User: The target is a Fis family transcriptional regulator from Caballeronia sordidicola: MSLQYHIALEALRLSRGYASAAQSLAEVMITVFFLVDAGYGEISREMFSATEVVIAECFEKGRGQNEWSLDVHGYEAFAALVNLHDQQLRRAPLTEILRAKDRLQAFMDGKKI

The starting nanobody, numbered sequentially, is: QVQLQESGGGLVQPGGSLRLSCIASGRTLLLDEMGWFRQVPGKERTFVSGIRLASGRTYYVNSVKGRFTISRDRAKNTVYLQMNSLKPEDTAVYYCAAKNILVPNPYWGQGTQVTVSS

In silico complex, binder last:
Amino acid sequence: MSLQYHIALEALRLSRGYASAAQSLAEVMITVFFLVDAGYGEISREMFSATEVVIAECFEKGRGQNEWSLDVHGYEAFAALVNLHDQQLRRAPLTEILRAKDRLQAFMDGKKI
Amino acid sequence: QVQLQESGGGLVQPGGSLRLSCIASGRTLLLDEMGWFRQVPGKERTFVSGIRLASGRTYYVNSVKGRFTISRDRAKNTVYLQMNSLKPEDTAVYYCAAKNILVPNPYWGQGTQVTVSS
């Protein structure tokens, strides 16, 4: 299940990414947040804020210069996040994973969550 | 969703100054850009100034360059527009806008009136 996020992360690390790879990482970041909110896993406020800055800078560069990449620090931050998500997928009941995905979709549609 | 609250508008004489503020609240995760548009009655909203929240890069329409300065306070999810050397043609309702990385349509505030007249 999480293979797509590992692929997106490696594509961005190698400067061979594109907008969909960055999109996938932004989505998993929000899904991780919702699953932590539901009681599965932990992420410090500092770590979460760091990933927000990283992905915002990635999108700014990609949209402005069509260059979709992460530096070493951005890669390390998102690698930790994706690994946390892999643990969430092992521990959370399917109903909670589906709920988090529904919340992600509502977030992307601009609806209340 | 995201709620944008503008403040700082008012009546000012030509050559005067105003400082607009916009505070974003609610679902502020992944905001990537904030900025200002203005609208004169009977016309469409037009871009004034914007700022990329991560990098701080700024953008201005030509008619305000050198007179207006946009800035941000990331900790407070707030942007400011310092408006100097105001002219009657700057008279408009000024709207704050914010764009989220994952949401295609921008969010809009209610607007604040700026009137420049003798």

Model: Every structure and effect on binding here is computed rather than measured.

User: The first trial is L30F/S55Y. What do the original residues do?

Model: In CDR1, L30 rests on the target's M29 and I30 and makes a backbone hydrogen bond to its E52. In CDR2, S55 hydrogen-bonds to the target's E60. Replacing both is predicted to diminish binding, and the complex has no reliable pose. The rings may be too bulky, but the effect cannot be assigned to either one.

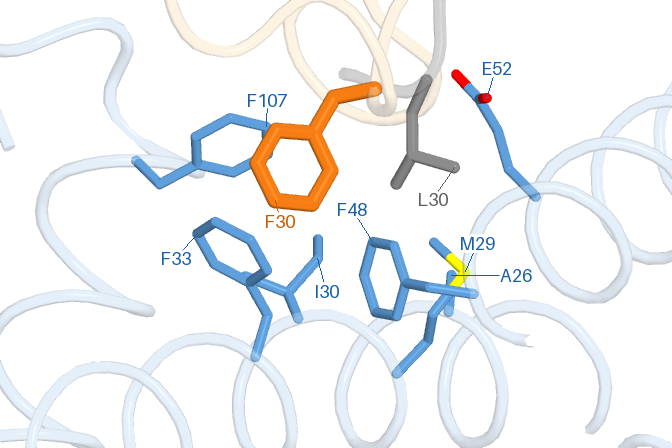
L30F near the target's M29, I30 and E52, with the old side chain gray, the new one orange and target residues blue. These views use one predicted model apiece and draw its polar contacts as dashes; some don't hold up in repeat predictions, and the text doesn't count them.

User: What about R52->Y in CDR2, where the arginine lies against the target's E60?

Model: That is predicted to boost binding greatly, and it becomes the baseline. Y52 lies against the same glutamate. A rigid ring may cover it better than a flexible arginine, though the contacts alone don't explain so large a gain.

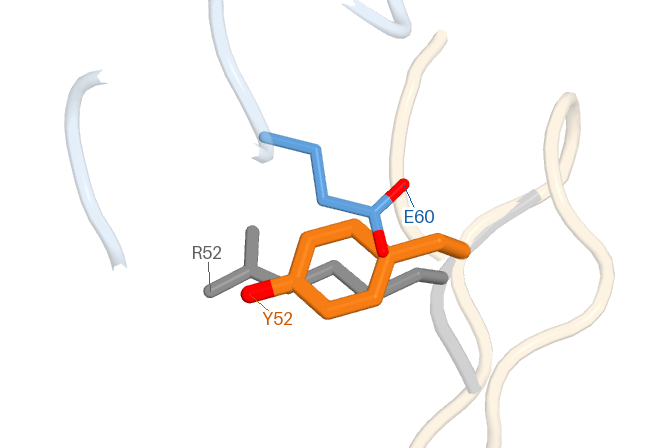
R52->Y beside the target's E60.

User: In CDR3, V103 touches the target's M108 and G110. How does V103->W fare?

Model: It is predicted to be deleterious, so valine stays. Tryptophan contacts the target's F107, D109 and G110 and hydrogen-bonds to the F107 backbone, but leaves M108, while the binder's L29 loses the target's F33. Accommodating the large ring may disturb packing elsewhere.

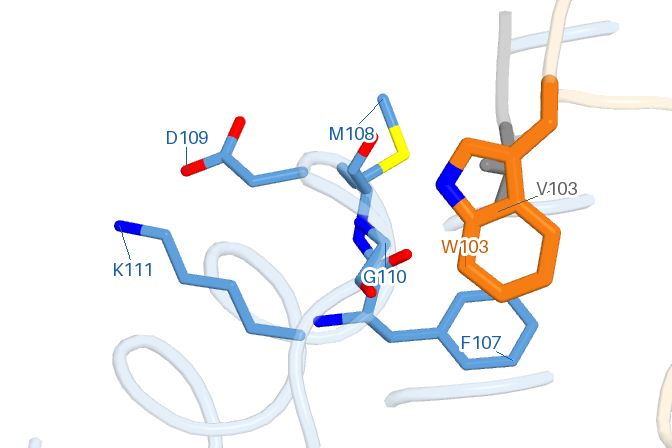
V103->W with target residues F107 to K111.

User: R57 in CDR2 forms a salt bridge with the target's E60. What happens with R57->Y?

Model: Binding is predicted to diminish sharply, with no dependable placement for the nanobody. Tyrosine cannot supply a positive charge, which suggests that the salt bridge helps anchor this loop.

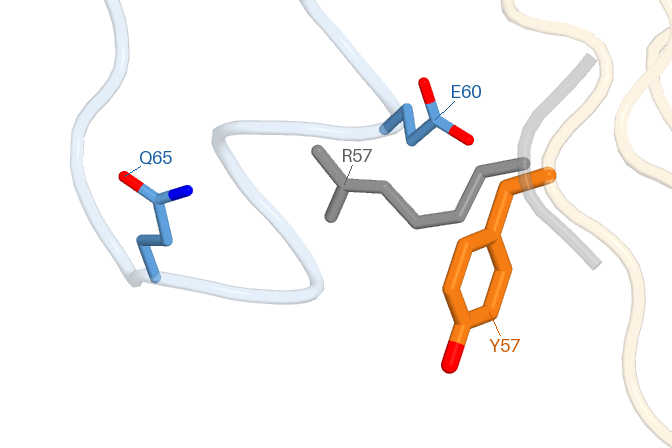
R57->Y near the target's E60 and Q65.

User: And A54->P? This CDR2 alanine only grazes the target's V53, A56 and E57.

Model: The change is predicted to be deleterious. Proline settles against the target's A56 and E57, but it restricts the backbone and removes an amide hydrogen, which may suit the loop poorly.

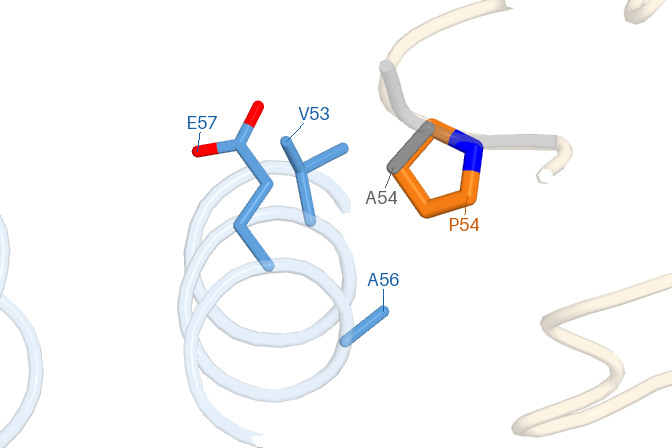
A54->P alongside the target's V53, A56 and E57.

User: L102 in CDR3 sits among the target's A26, E27, F107 and M108. What does L102->R do?

Model: It is predicted to be strongly deleterious, and no convincing complex emerges. Although the target's E27 offers an opposite charge, the site is mostly nonpolar, and burying arginine there is probably costly.

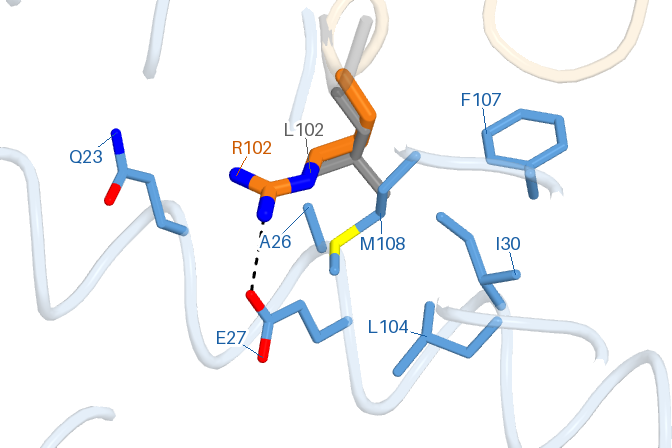
L102->R amid the target's A26, E27, F107 and M108.

User: Next is L29->P in CDR1, where leucine contacts the target's I30, F33, F48 and F107.

Model: This one is predicted to be neutral, and the baseline keeps leucine. Proline retains all those partners except F33. Nearby, the binder's R27 trades its contact with the target's F107 for a salt bridge to D37. Proline seems to preserve enough nonpolar packing to break even.

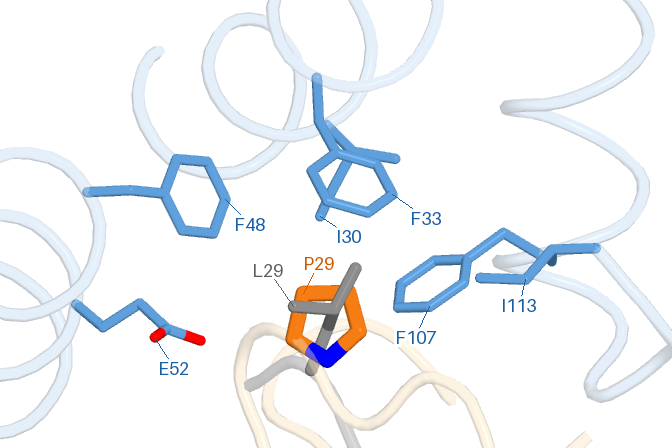
L29->P facing the target's I30, F33, F48 and F107.

User: Y52 lies on the target's E60, and A54 brushes its V53, A56 and E57. What about Y52->F/A54->L?

Model: Together they are predicted to diminish binding. F52 still meets E60 and L54 leans on V53 and E57, while the binder's L29 loses the target's F33. The missing hydroxyl or the leucine's shape could be responsible; this trial cannot separate them.

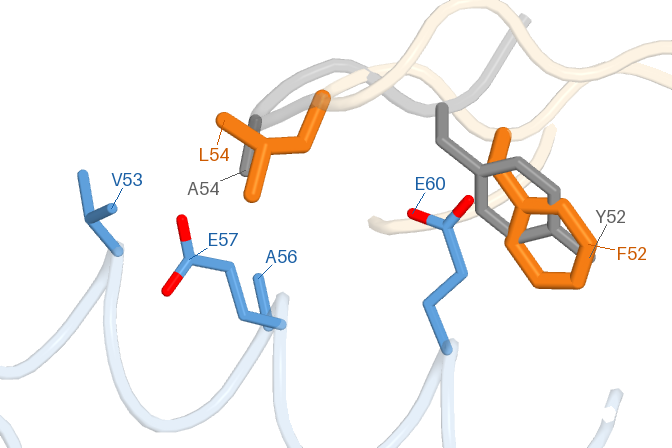
Y52->F/A54->L with the target's V53, A56, E57 and E60.

User: How does L30->T do, given leucine's contacts with the target's M29, I30 and E52?

Model: The prediction is a steep drop in binding. Threonine keeps only I30, losing M29 and the backbone hydrogen bond to E52, and the binder's R27 comes off the target's F107. A short, partly polar side chain probably underfills the site.

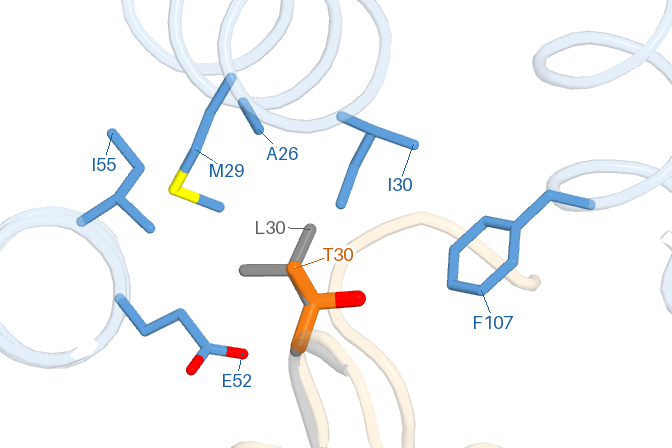
L30->T near the target's M29, I30 and E52.

User: What if Y52->G removes the ring that covers the target's E60?

Model: That is predicted to be highly deleterious, leaving the binding pose uncertain. Glycine offers no side chain to pack and makes the loop more flexible, and either could matter.

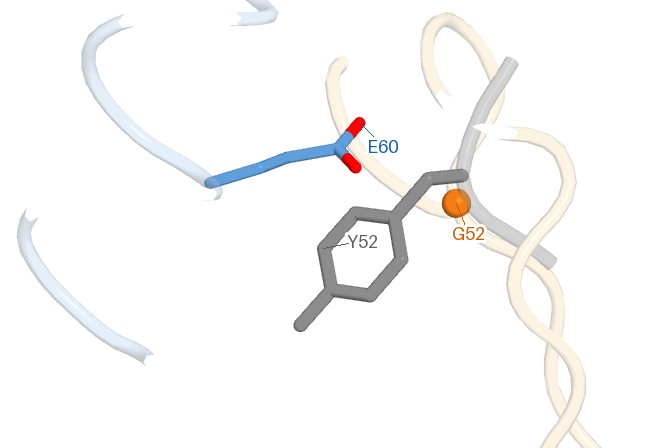
Y52->G opposite the target's E60.

User: And Y52->E, at that same contact with the target's E60?

Model: Here too, binding is predicted to diminish greatly, without a trustworthy pose. The change removes the ring and brings a negative charge toward a target glutamate, so repulsion is a likely contributor.

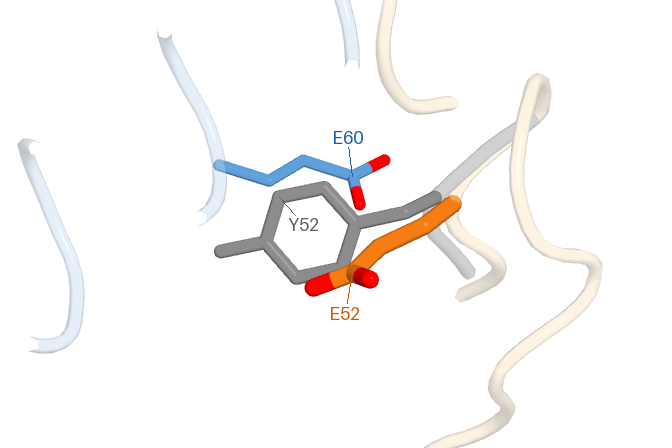
Y52->E next to the target's E60.

User: The next trial is Y52->D/I101->V. What is being replaced?

Model: Y52 covers the target's E60, and I101 in CDR3 nestles against its I55, A56 and F59. The pair is predicted to be severely deleterious, and the nanobody finds no clear position. Aspartate plausibly has the same drawback as glutamate, so valine's own effect remains unknown.

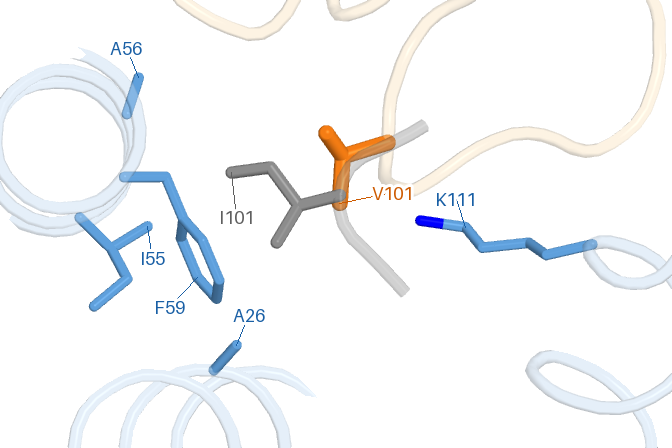
I101->V by the target's I55, A56 and F59.

User: What about L30->D, replacing the leucine that rests on the target's M29 and I30?

Model: A large loss of binding is predicted, and the pose is unresolved. Aspartate would put a charge against nonpolar residues and near the target's E52. Like the threonine result, this suggests that the position needs hydrophobic packing.

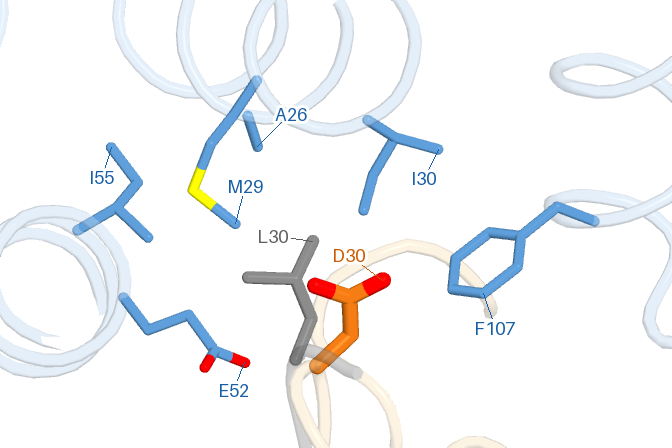
L30->D overlaid on the baseline's pose, near the target's M29, I30 and E52.

User: Now R27->W/T28->L in CDR1. What do those residues touch?

Model: R27 contacts the target's F107 and I113 and sits near its similarly charged R103, while T28 has no consistent partner. The combination is predicted to be beneficial and becomes the baseline. W27 keeps F107 and I113 and adds the target's F33 and F34, whereas L28 just brushes its E52. Broader aromatic packing and relief of charge repulsion are plausible reasons, but neither change is tested alone.

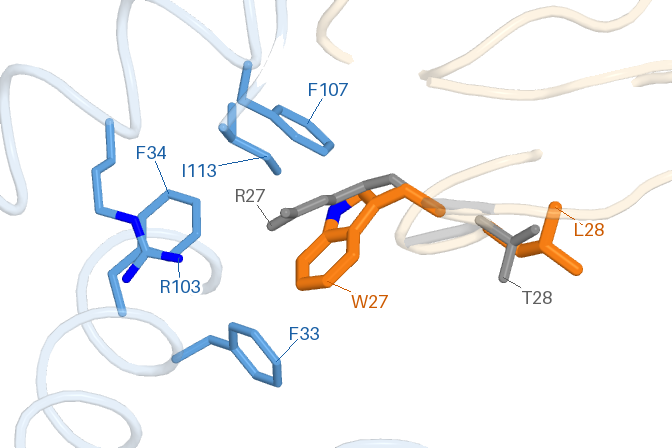
R27->W/T28->L with the target's F33, F34, R103, F107 and I113.

User: L28 now skims the target's E52, and L29 contacts its I30, F33, F48 and E52. How does L28->H/L29->Q fare?

Model: It is predicted to diminish binding. H28 has no lasting contact, and Q29 only lightly touches the target's I30, F48, E52 and F107. A polar amide may fit this hydrophobic patch poorly, though the histidine could also contribute.

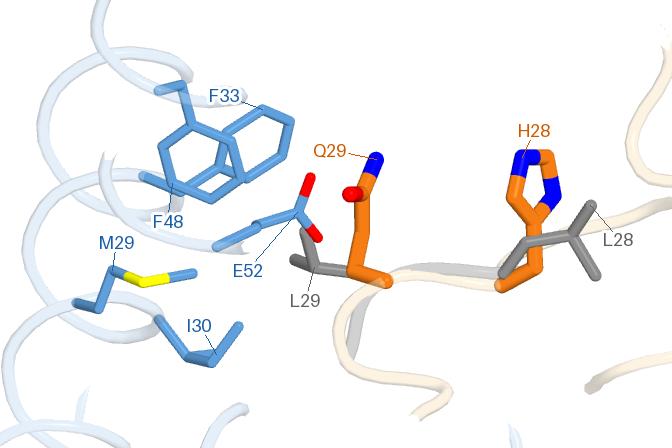
L28->H/L29->Q near the target's I30, F33, F48 and E52.

User: What does V103->W do on this baseline, where valine touches the target's M108?

Model: This time it is predicted to be strongly deleterious. Tryptophan reaches the target's M108, D109 and G110, and the binder's L29 again loses F33. The contacts don't account for the size of the drop, but both trials suggest that the ring is too large here.

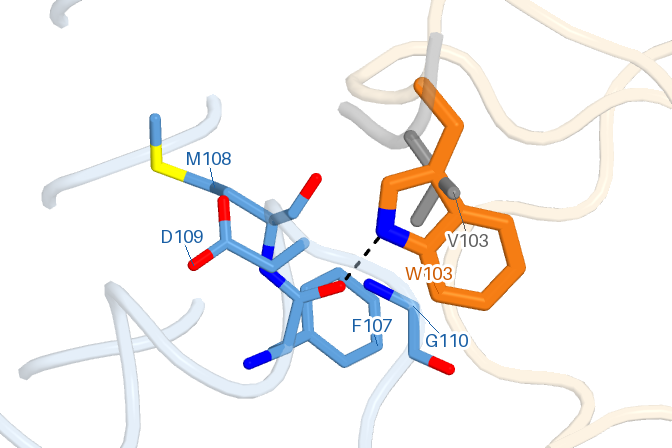
V103->W against target residues F107 to G110.

User: And I101->M, where isoleucine sits against the target's I55, A56 and F59?

Model: Binding is predicted to diminish. Methionine keeps those same partners; elsewhere, the binder's L30 gains the target's F107 and L29 loses F33. The contacts give no clear cause, although a branched, less flexible isoleucine may fit more snugly.

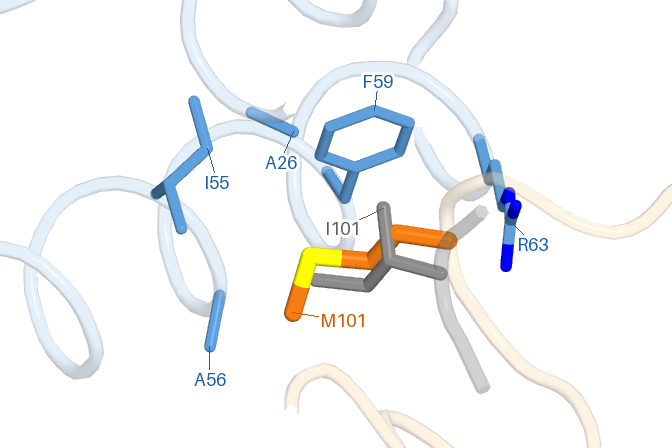
I101->M with the target's I55, A56 and F59.

User: A54 makes only glancing contact with the target's A56 and E57. What about A54->Y?

Model: That change is predicted to boost binding and joins the baseline. Y54 lies along the target's E52, V53 and A56 and hydrogen-bonds to E52. The binder's I101 gains a backbone hydrogen bond to the target's R63, while L30 loses its bond to E52 and L29 loses F33. Tyrosine probably helps by combining a broad surface with a hydrogen-bonding group, which proline and leucine lack.

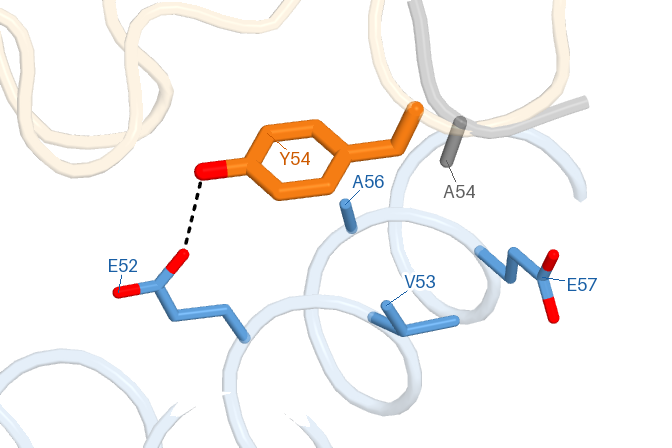
A54->Y beside the target's E52, V53, A56 and E57.

User: What happens with I101->Y? Isoleucine has the target's I55, A56 and F59, plus that backbone bond to R63.

Model: It is predicted to diminish binding substantially, so isoleucine stays. Tyrosine contacts A56 and F59 and hydrogen-bonds to the A56 backbone, but loses I55 and the R63 bond. The binder's D32 gains a salt bridge to R63, and L102 reaches the target's Q23. These apparently cannot make up for a ring that fits less well.

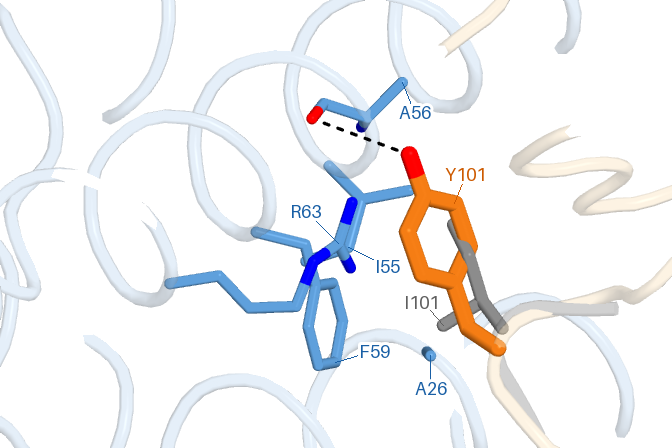
I101->Y among the target's I55, A56, F59 and R63.

User: Which design comes out best overall?

Model: The one carrying R27->W/T28->L/R52->Y/A54->Y: QVQLQESGGGLVQPGGSLRLSCIASGWLLLLDEMGWFRQVPGKERTFVSGIYLYSGRTYYVNSVKGRFTISRDRAKNTVYLQMNSLKPEDTAVYYCAAKNILVPNPYWGQGTQVTVSS

It is predicted to bind far better than the starting nanobody, and its interface is modelled with confidence.

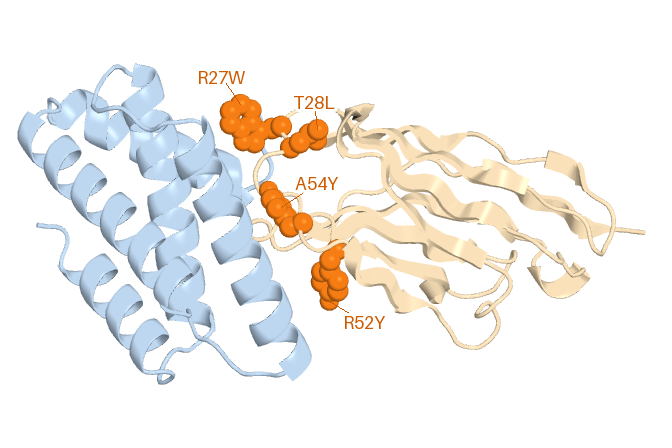
The final complex, with the target pale blue, the binder pale orange and the side chains that differ from the start as orange spheres.

User: What does this target want from a binder?

Model: The predictions favor hydrophobic CDR1 residues on the target's M29, I30, F33, F34, F48 and F107. That means tryptophan at 27, tested only with leucine at 28, leucine or proline at 29, and leucine at 30.

In CDR2, they favor side chains that complement the target's glutamates: Y52 packing on E60, R57 forming a salt bridge with it, and Y54 hydrogen-bonding to the target's E52. S55 also bonds to E60, though its importance is never isolated.

In CDR3, they favor modest, branched aliphatic residues: I101 against the target's I55, A56 and F59, L102 against its A26, F107 and M108, and V103 beside M108.

On the binder, they argue against polar or charged residues at 30, glycine or an acid at 52, proline at 54, losing the charge at 57, arginine at 102, methionine at 101 and large rings at 101 or 103. Extra contacts alone do not guarantee better predicted binding.